# Redesigning a minibinder against CheW

The target is the chemotaxis protein CheW from Alsobacter.

Target sequence: MSAALRDYSLQDHESTNLSQVVTFTVHERLFGTPVSAVREIRGWQPATALPNAEPHVLGVLNLRGSIIVVYDLRSRLGLGSTERTRSTVTIVVDAGERLVGLLADAVSDILDVEPEDLRDPPVGVMDSDDGLLDKLIVKNDTVISLLNINAIVGA

Starting binder: PPDEESTNRLYRELFELIKYMRENGISFSERIRRIIRLIFRALRRGDPEEAERAINELEAVLNQ

Predicted starting complex, target first:
């Protein structure tokens, strides 16, 4: 049963395509997303607020003619609100049928990820209870929380 | 002082190289990862000259 669930990684897009992960910080915690999902990384820029949007939705940006929605990862993860600094970045990721922006405190590294580095998120952790994490990456005594992009951008 | 457009250009250049490495099956060696971390650090500090120099070093490593 467990081996069959790991073999389902070919049916789980994140596991199957997860050879490199870009890592970034949100409130001193380390998160990641597959490099294959990243379209680009930008420095901070103001988003145009949307009326009646959820608190974690900062607004929209015009990215070379495309309108993208920008999400504050601190707010989405229940860790407060992002305070802009020189290191603040917008990570533009492919969320399926559209691009979205994820506001993070800083980008930090790119890591190779092996299947044996992956763990399921613990049951009962607030982030994992909402489905906001896909997997954990445990590598060299470091734990990186892999974001579930579709859950982050969903309602 | 660096502006957001210079920072955005340098991040874009870096990610184009990262995608190139992925598309060509190039491993992220210790040397390559060290250079990438230097680029990220330079961009976080607002030092585009250091970042561009490190990007040029990465390009040189990839063209050998």

All structures and binding outcomes here are computed predictions, not measurements.

1. After E4A and F40N, how well does the starting design bind? Probably far less well, so it stays unchanged as the working design. Binder Glu4 originally forms a salt bridge with target Arg84, while Phe40, on the binder's second helix, lies against the target strand from Val107 to Ile110. The mutant cannot be placed reliably on CheW. Losing the ring that covers this strand is a plausible cause, but the two substitutions are not tested separately.

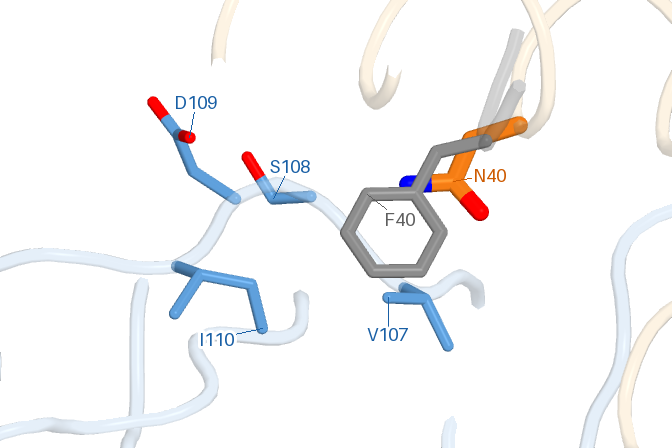
F40N beside target Val107, Ser108, Asp109 and Ile110, with the old side chain gray, the new one orange and target residues blue. In every panel, a dashed line is a polar contact in that particular model; some don't hold up in repeat predictions, and the text doesn't count them.

2. Do K19R and R44L compromise recognition of the target? Yes, predicted recognition suffers badly, and both are dropped. Binder residue 19 only grazes target Arg39, whether lysine or arginine. Binder Arg44 rests against target Ser87 and Ala106 and hydrogen-bonds to the Val107 backbone, whereas leucine keeps only the Ser87 contact. A leucine side chain cannot donate a hydrogen bond, making position 44 the likelier source of the damage.

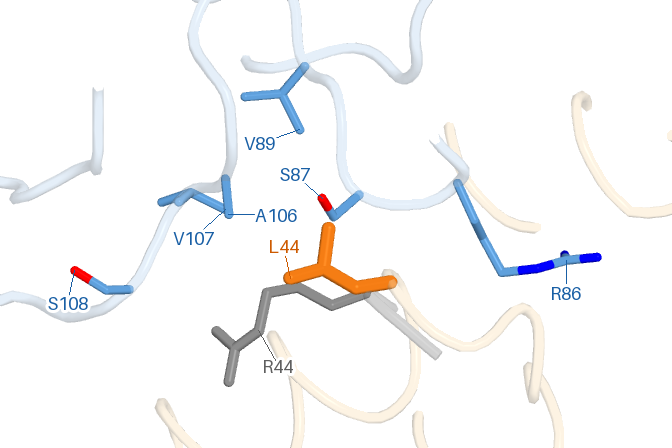
R44L with target Arg86, Ser87, Ala106 and Val107.

3. Does G46E tend to improve or spoil binding? It is predicted to spoil it, so glycine stays. In a binder loop, Gly46 hardly reaches target Arg86, while glutamate lies against it and forms a salt bridge. Elsewhere, binder Arg44 loses contact with target Ala106, although binder Arg12 also escapes the like charge of target Arg64. These contacts do not readily explain the decline; perhaps the loop needs glycine's backbone freedom.

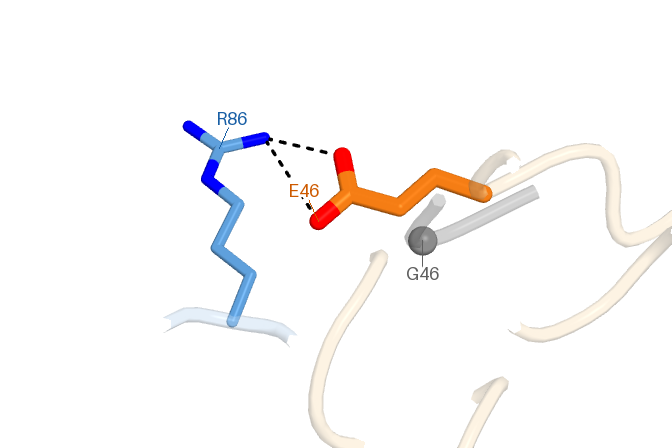
G46E beside target Arg86.

4. What do Y11K and F28L do to the strength of the complex? They are predicted to weaken it greatly, and neither is kept. Tyr11, on the binder's first helix, sits against target Ile41, Val89 and Val107, and binder loop residue Phe28 touches target Gln20 and Ile110. The mutant has no dependable binding arrangement. Lysine's charge would be poorly accommodated in the greasy patch around position 11, though F28L may contribute.

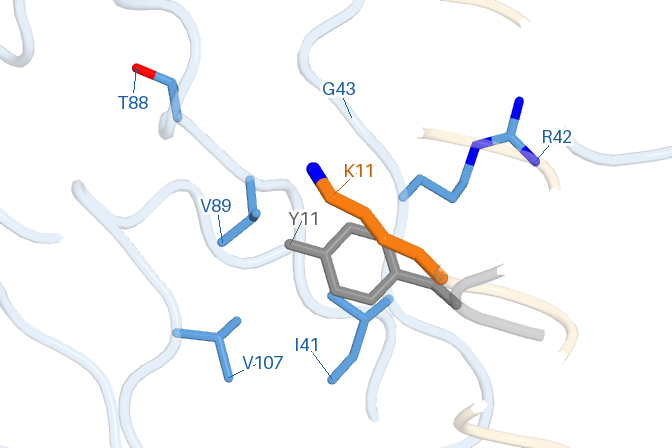
Y11K with target Ile41, Arg42, Val89 and Val107.

5. Is there any binding benefit from R37E with F40W? None: the pair is a predicted liability and is discarded. Binder Arg37 forms a salt bridge with target Asp109, but glutamate, sharing the aspartate's charge, finds no lasting partner. Binder Trp40 keeps phenylalanine's contacts with target Val107 and Ile110 while losing Ser108 and Asp109, and the packing of binder Tyr11 and Phe28 changes too. Either charge reversal or the bulkier ring could be responsible.

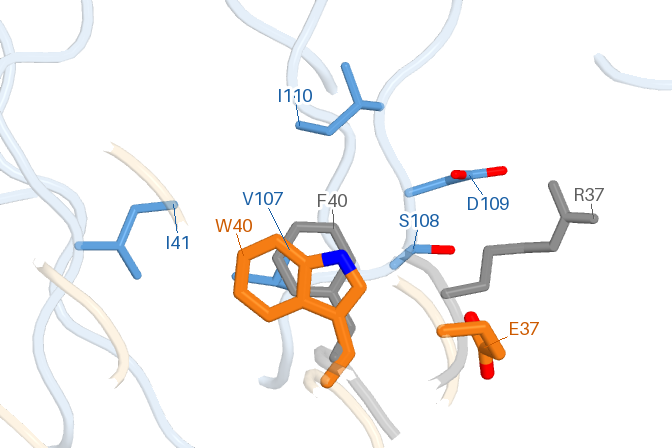
F40W and R37E with target Ile41 and Val107 through Ile110.

6. How does Y11I affect recognition of the target? Predicted recognition suffers severely, so tyrosine stays. Binder Tyr11 covers target Ile41, Val89 and Val107, but with isoleucine no convincing complex emerges. This lone substitution suggests that being hydrophobic is not enough here: a short, branched side chain probably lacks the reach and broad face of the ring.

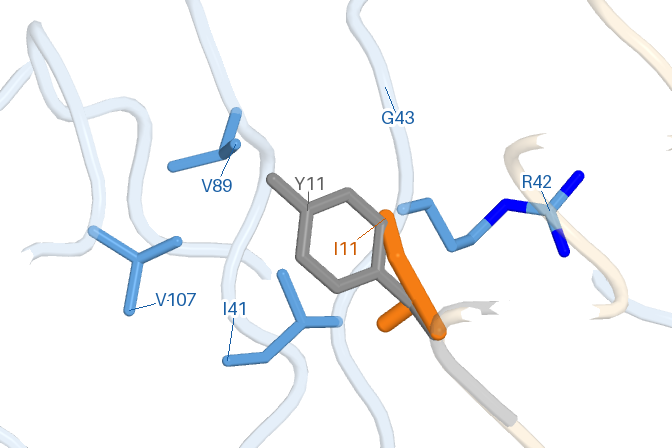
Y11I, with the mutant laid onto the working design's pose, near target Ile41, Val89 and Val107.

7. After F15Q, how well does the binder hold its target? Probably much less well, and the mutant is set aside. Phe15, a helical turn from binder Tyr11, nestles against target Val22, Val38 and Ile41. Glutamine touches target Glu40 instead. Its polar amide presumably makes a poor cover for those hydrophobic side chains.

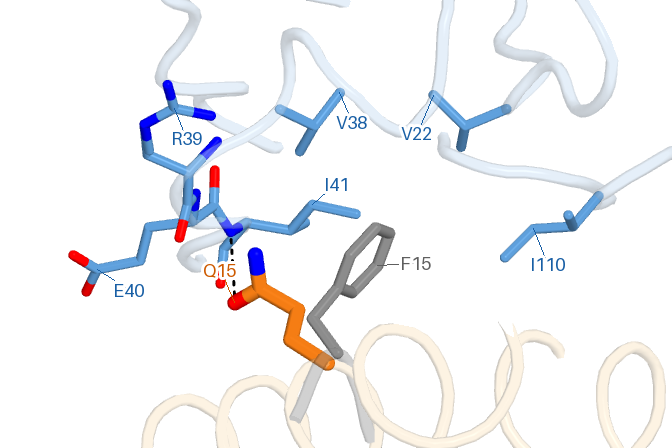
F15Q with target Val22, Val38, Glu40 and Ile41.

8. Do Y11E and R37S compromise recognition? Yes, the prediction is far worse, and the working design is unchanged. The binder gives up both the ring facing target Ile41, Val89 and Val107 and the salt bridge to target Asp109, and its placement becomes uncertain. Lysine, isoleucine and glutamate at position 11 all accompany this result, pointing to the missing tyrosine as the common cause, although R37S may add to it.

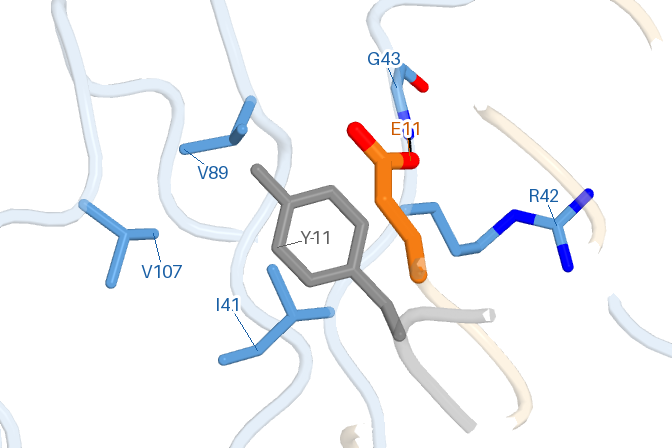
Y11E with target Ile41, Val89 and Val107.

9. Do E4D and R22F tend to improve or spoil binding? They seem to do neither in the prediction, and are not adopted. The shorter binder Asp4 loses the salt bridge to target Arg84. Binder Phe22 gives up arginine's hydrogen bond to target Gln20, keeps Val35 and adds Ser36, while binder Ile18 and Lys19 gain contacts with target Val35. Gains may offset losses, and the Arg84 salt bridge appears dispensable here.

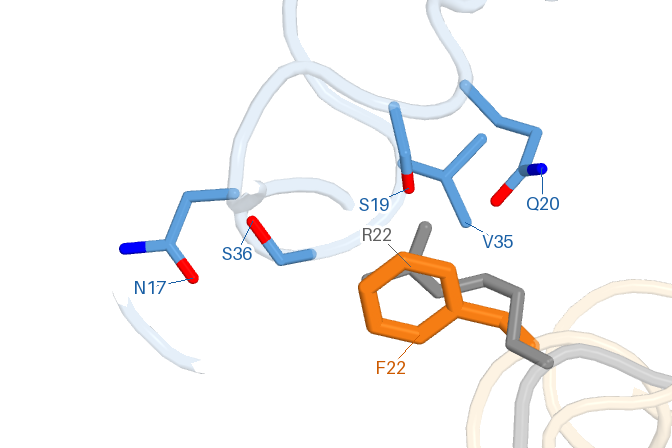
R22F with target Gln20, Val35 and Ser36.

10. What do F15M and I18V do to the strength of the complex? They are predicted to strengthen it, and this mutant becomes the working design. Binder Met15 loses target Val22 but retains Val38 and Ile41, which glutamine abandons. Binder Val18 keeps target Ile110 and adds Val35, which binder Arg22 releases. Binder Phe28 now also reaches target Asp112, with packing and a backbone hydrogen bond. Smaller side chains that remain hydrophobic may let the binder settle more comfortably, though neither substitution can be credited alone.

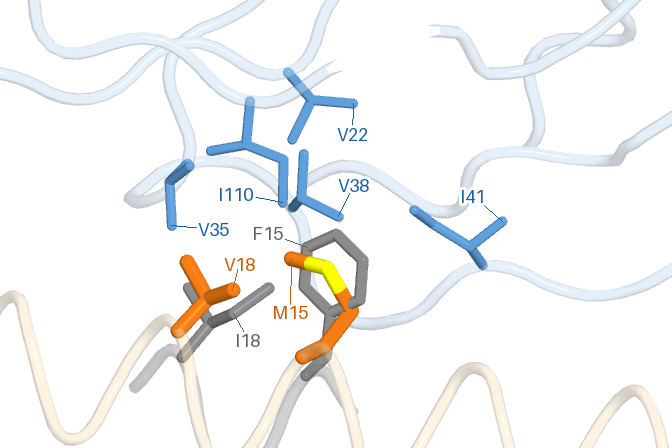
F15M and I18V with target Val22, Val35, Val38, Ile41 and Ile110.

11. Is there any binding benefit from R22N? Yes, a predicted benefit, and it is carried forward. In the working design, binder Arg22 merely leans on target Gln20 and Ser36. Asparagine hydrogen-bonds to Gln20 through both side chain and backbone, and touches target Val35. In the adjoining binder loop, Ile26 gains a backbone hydrogen bond to Gln20, and Phe28 reaches target Leu111. The compact amide seems to suit Gln20 while leaving room for the loop to approach.

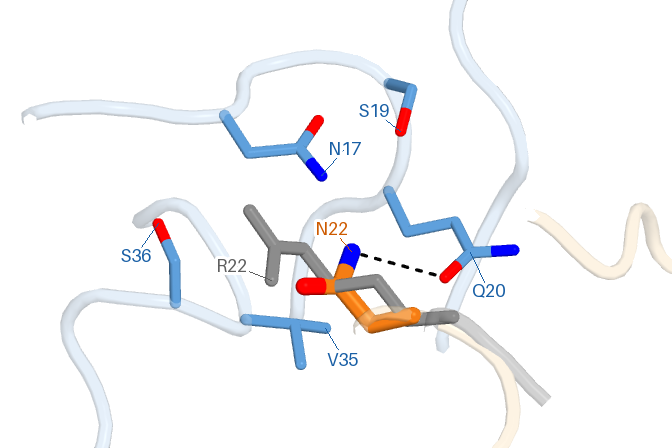
R22N with target Gln20, Val35 and Ser36.

12. How do K19H and F28I affect recognition of the target? Predicted recognition improves, and both join the working design. Binder His19 hydrogen-bonds to the target Val38 backbone, as lysine does by this stage. Binder Ile28 preserves phenylalanine's contacts with target Gln20, Ile110, Leu111 and Asp112, including the backbone hydrogen bond. The substituted residues' contacts therefore do not explain the gain. A subtle reseating might, since binder Tyr11 picks up packing against target Val107, and binder Arg33 against target Asp109.

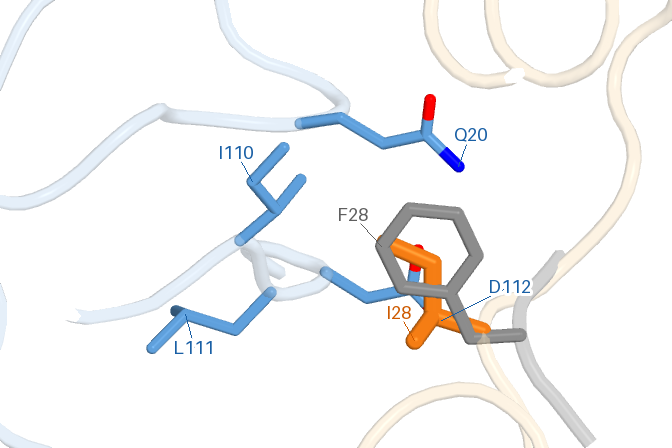
F28I with target Gln20, Ile110, Leu111 and Asp112.

13. After P48L, how well does the design bind? Probably about as well as before, so proline stays. Position 48 lies in the binder's third helix, where neither residue makes sustained contact with CheW, which likely explains the indifference.

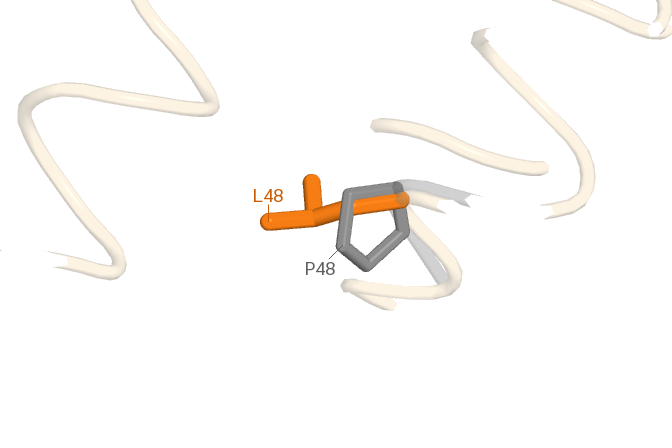
P48L, with no target residue close enough to be drawn.

14. Do N8H and L43Y compromise recognition? Yes, predicted recognition falls sharply, and both are rejected. Binder Asn8 lies against target Arg42 and hydrogen-bonds to the Gly43 backbone. Histidine still touches Arg42 but bonds to it instead of Gly43. Binder Tyr43 only brushes target Arg86, where leucine has no regular contact. The lost bond to the target backbone is the more visible explanation, though the larger Tyr43 could also disturb the binder.

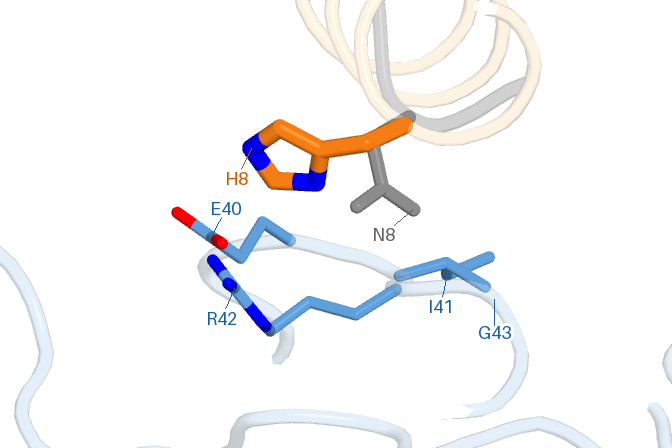
N8H with target Glu40, Ile41, Arg42 and Gly43.

15. Do E4Q and I28Y tend to improve or spoil binding? They are expected to spoil it, and neither is retained. Binder Gln4 gains a hydrogen bond to the backbone of target Trp44, a residue glutamate only skims. Binder Tyr28, however, keeps just target Gln20, losing Ile110, Leu111 and Asp112. The binder shifts, and despite some new contacts, its Val18 leaves target Val35 and its Asn22 loses the backbone bond to Gln20. Since phenylalanine fits at position 28, tyrosine's extra hydroxyl may be the difficulty, but E4Q cannot be excluded.

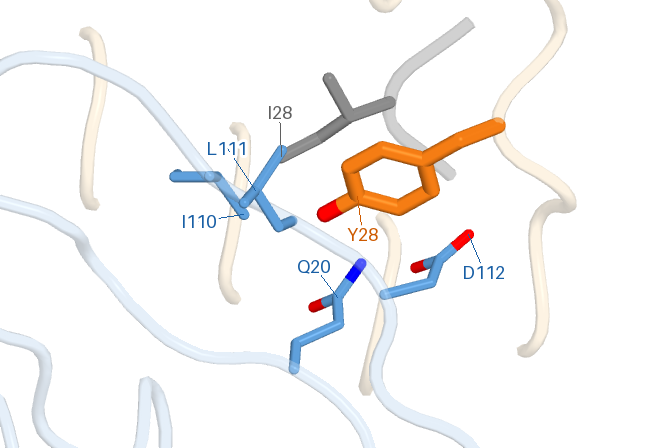
I28Y with target Gln20, Ile110, Leu111 and Asp112.

16. What does R33Q do to the strength of the complex? Nothing notable is predicted, so arginine stays. Arg33, on the binder's second helix, lies against target Asp109 and forms a salt bridge with it. Glutamine instead hydrogen-bonds to Asp109 and the target Ile110 backbone, apparently an even exchange.

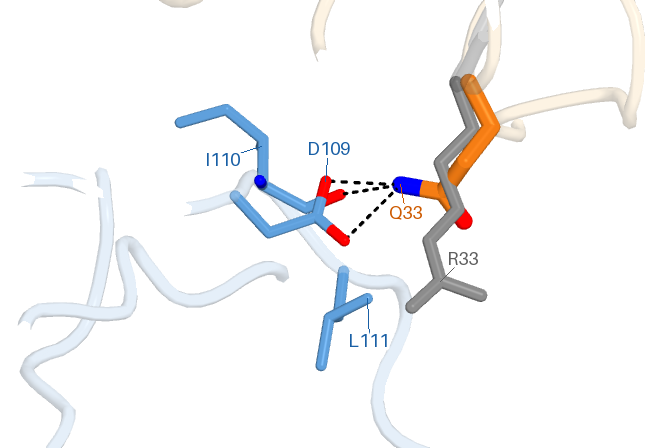
R33Q with target Asp109, Ile110 and Leu111.

The best design is mutant 12, which carries F15M, I18V, K19H, R22N and F28I. Its interface is modelled with confidence, and it is predicted to bind far better than the starting design.

Final binder: PPDEESTNRLYRELMELVHYMNENGISISERIRRIIRLIFRALRRGDPEEAERAINELEAVLNQ

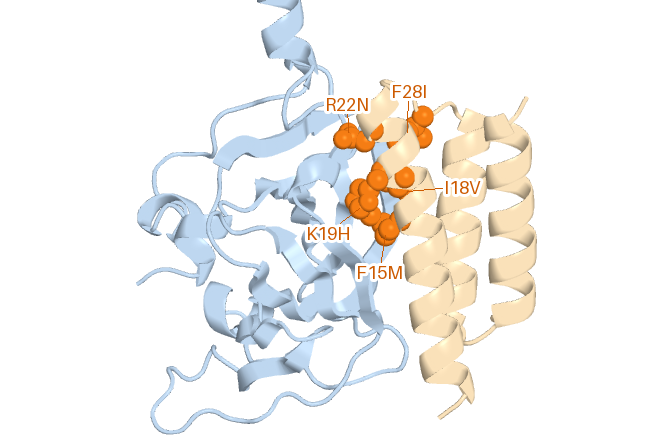
The whole final complex, with the target pale blue, the binder pale orange and side chains that differ from the start as orange spheres.

The predictions favor a binder whose first helix covers CheW's hydrophobic surface: tyrosine at 11 against target Ile41, Val89 and Val107, and modest nonpolar side chains, Met15 and Val18, against target Val35, Val38, Ile41 and Ile110. Hydrogen bonds flank this patch, from binder Asn8 and His19 to the target backbone at Gly43 and Val38, and from binder Asn22 to target Gln20.

Along target Val107 to Asp112, they favor binder Ile28, Ile36 and Phe40 for packing, Arg44 for a bond to the target backbone, and Arg37 with arginine or glutamine at 33 beside target Asp109. They argue most directly against losing the ring at binder position 11, putting polar glutamine at 15, or replacing Gly46 with glutamate, even for a new salt bridge. Paired substitutions also cast doubt on binder His8, Tyr28, Glu37, Asn40, Trp40 and Leu44.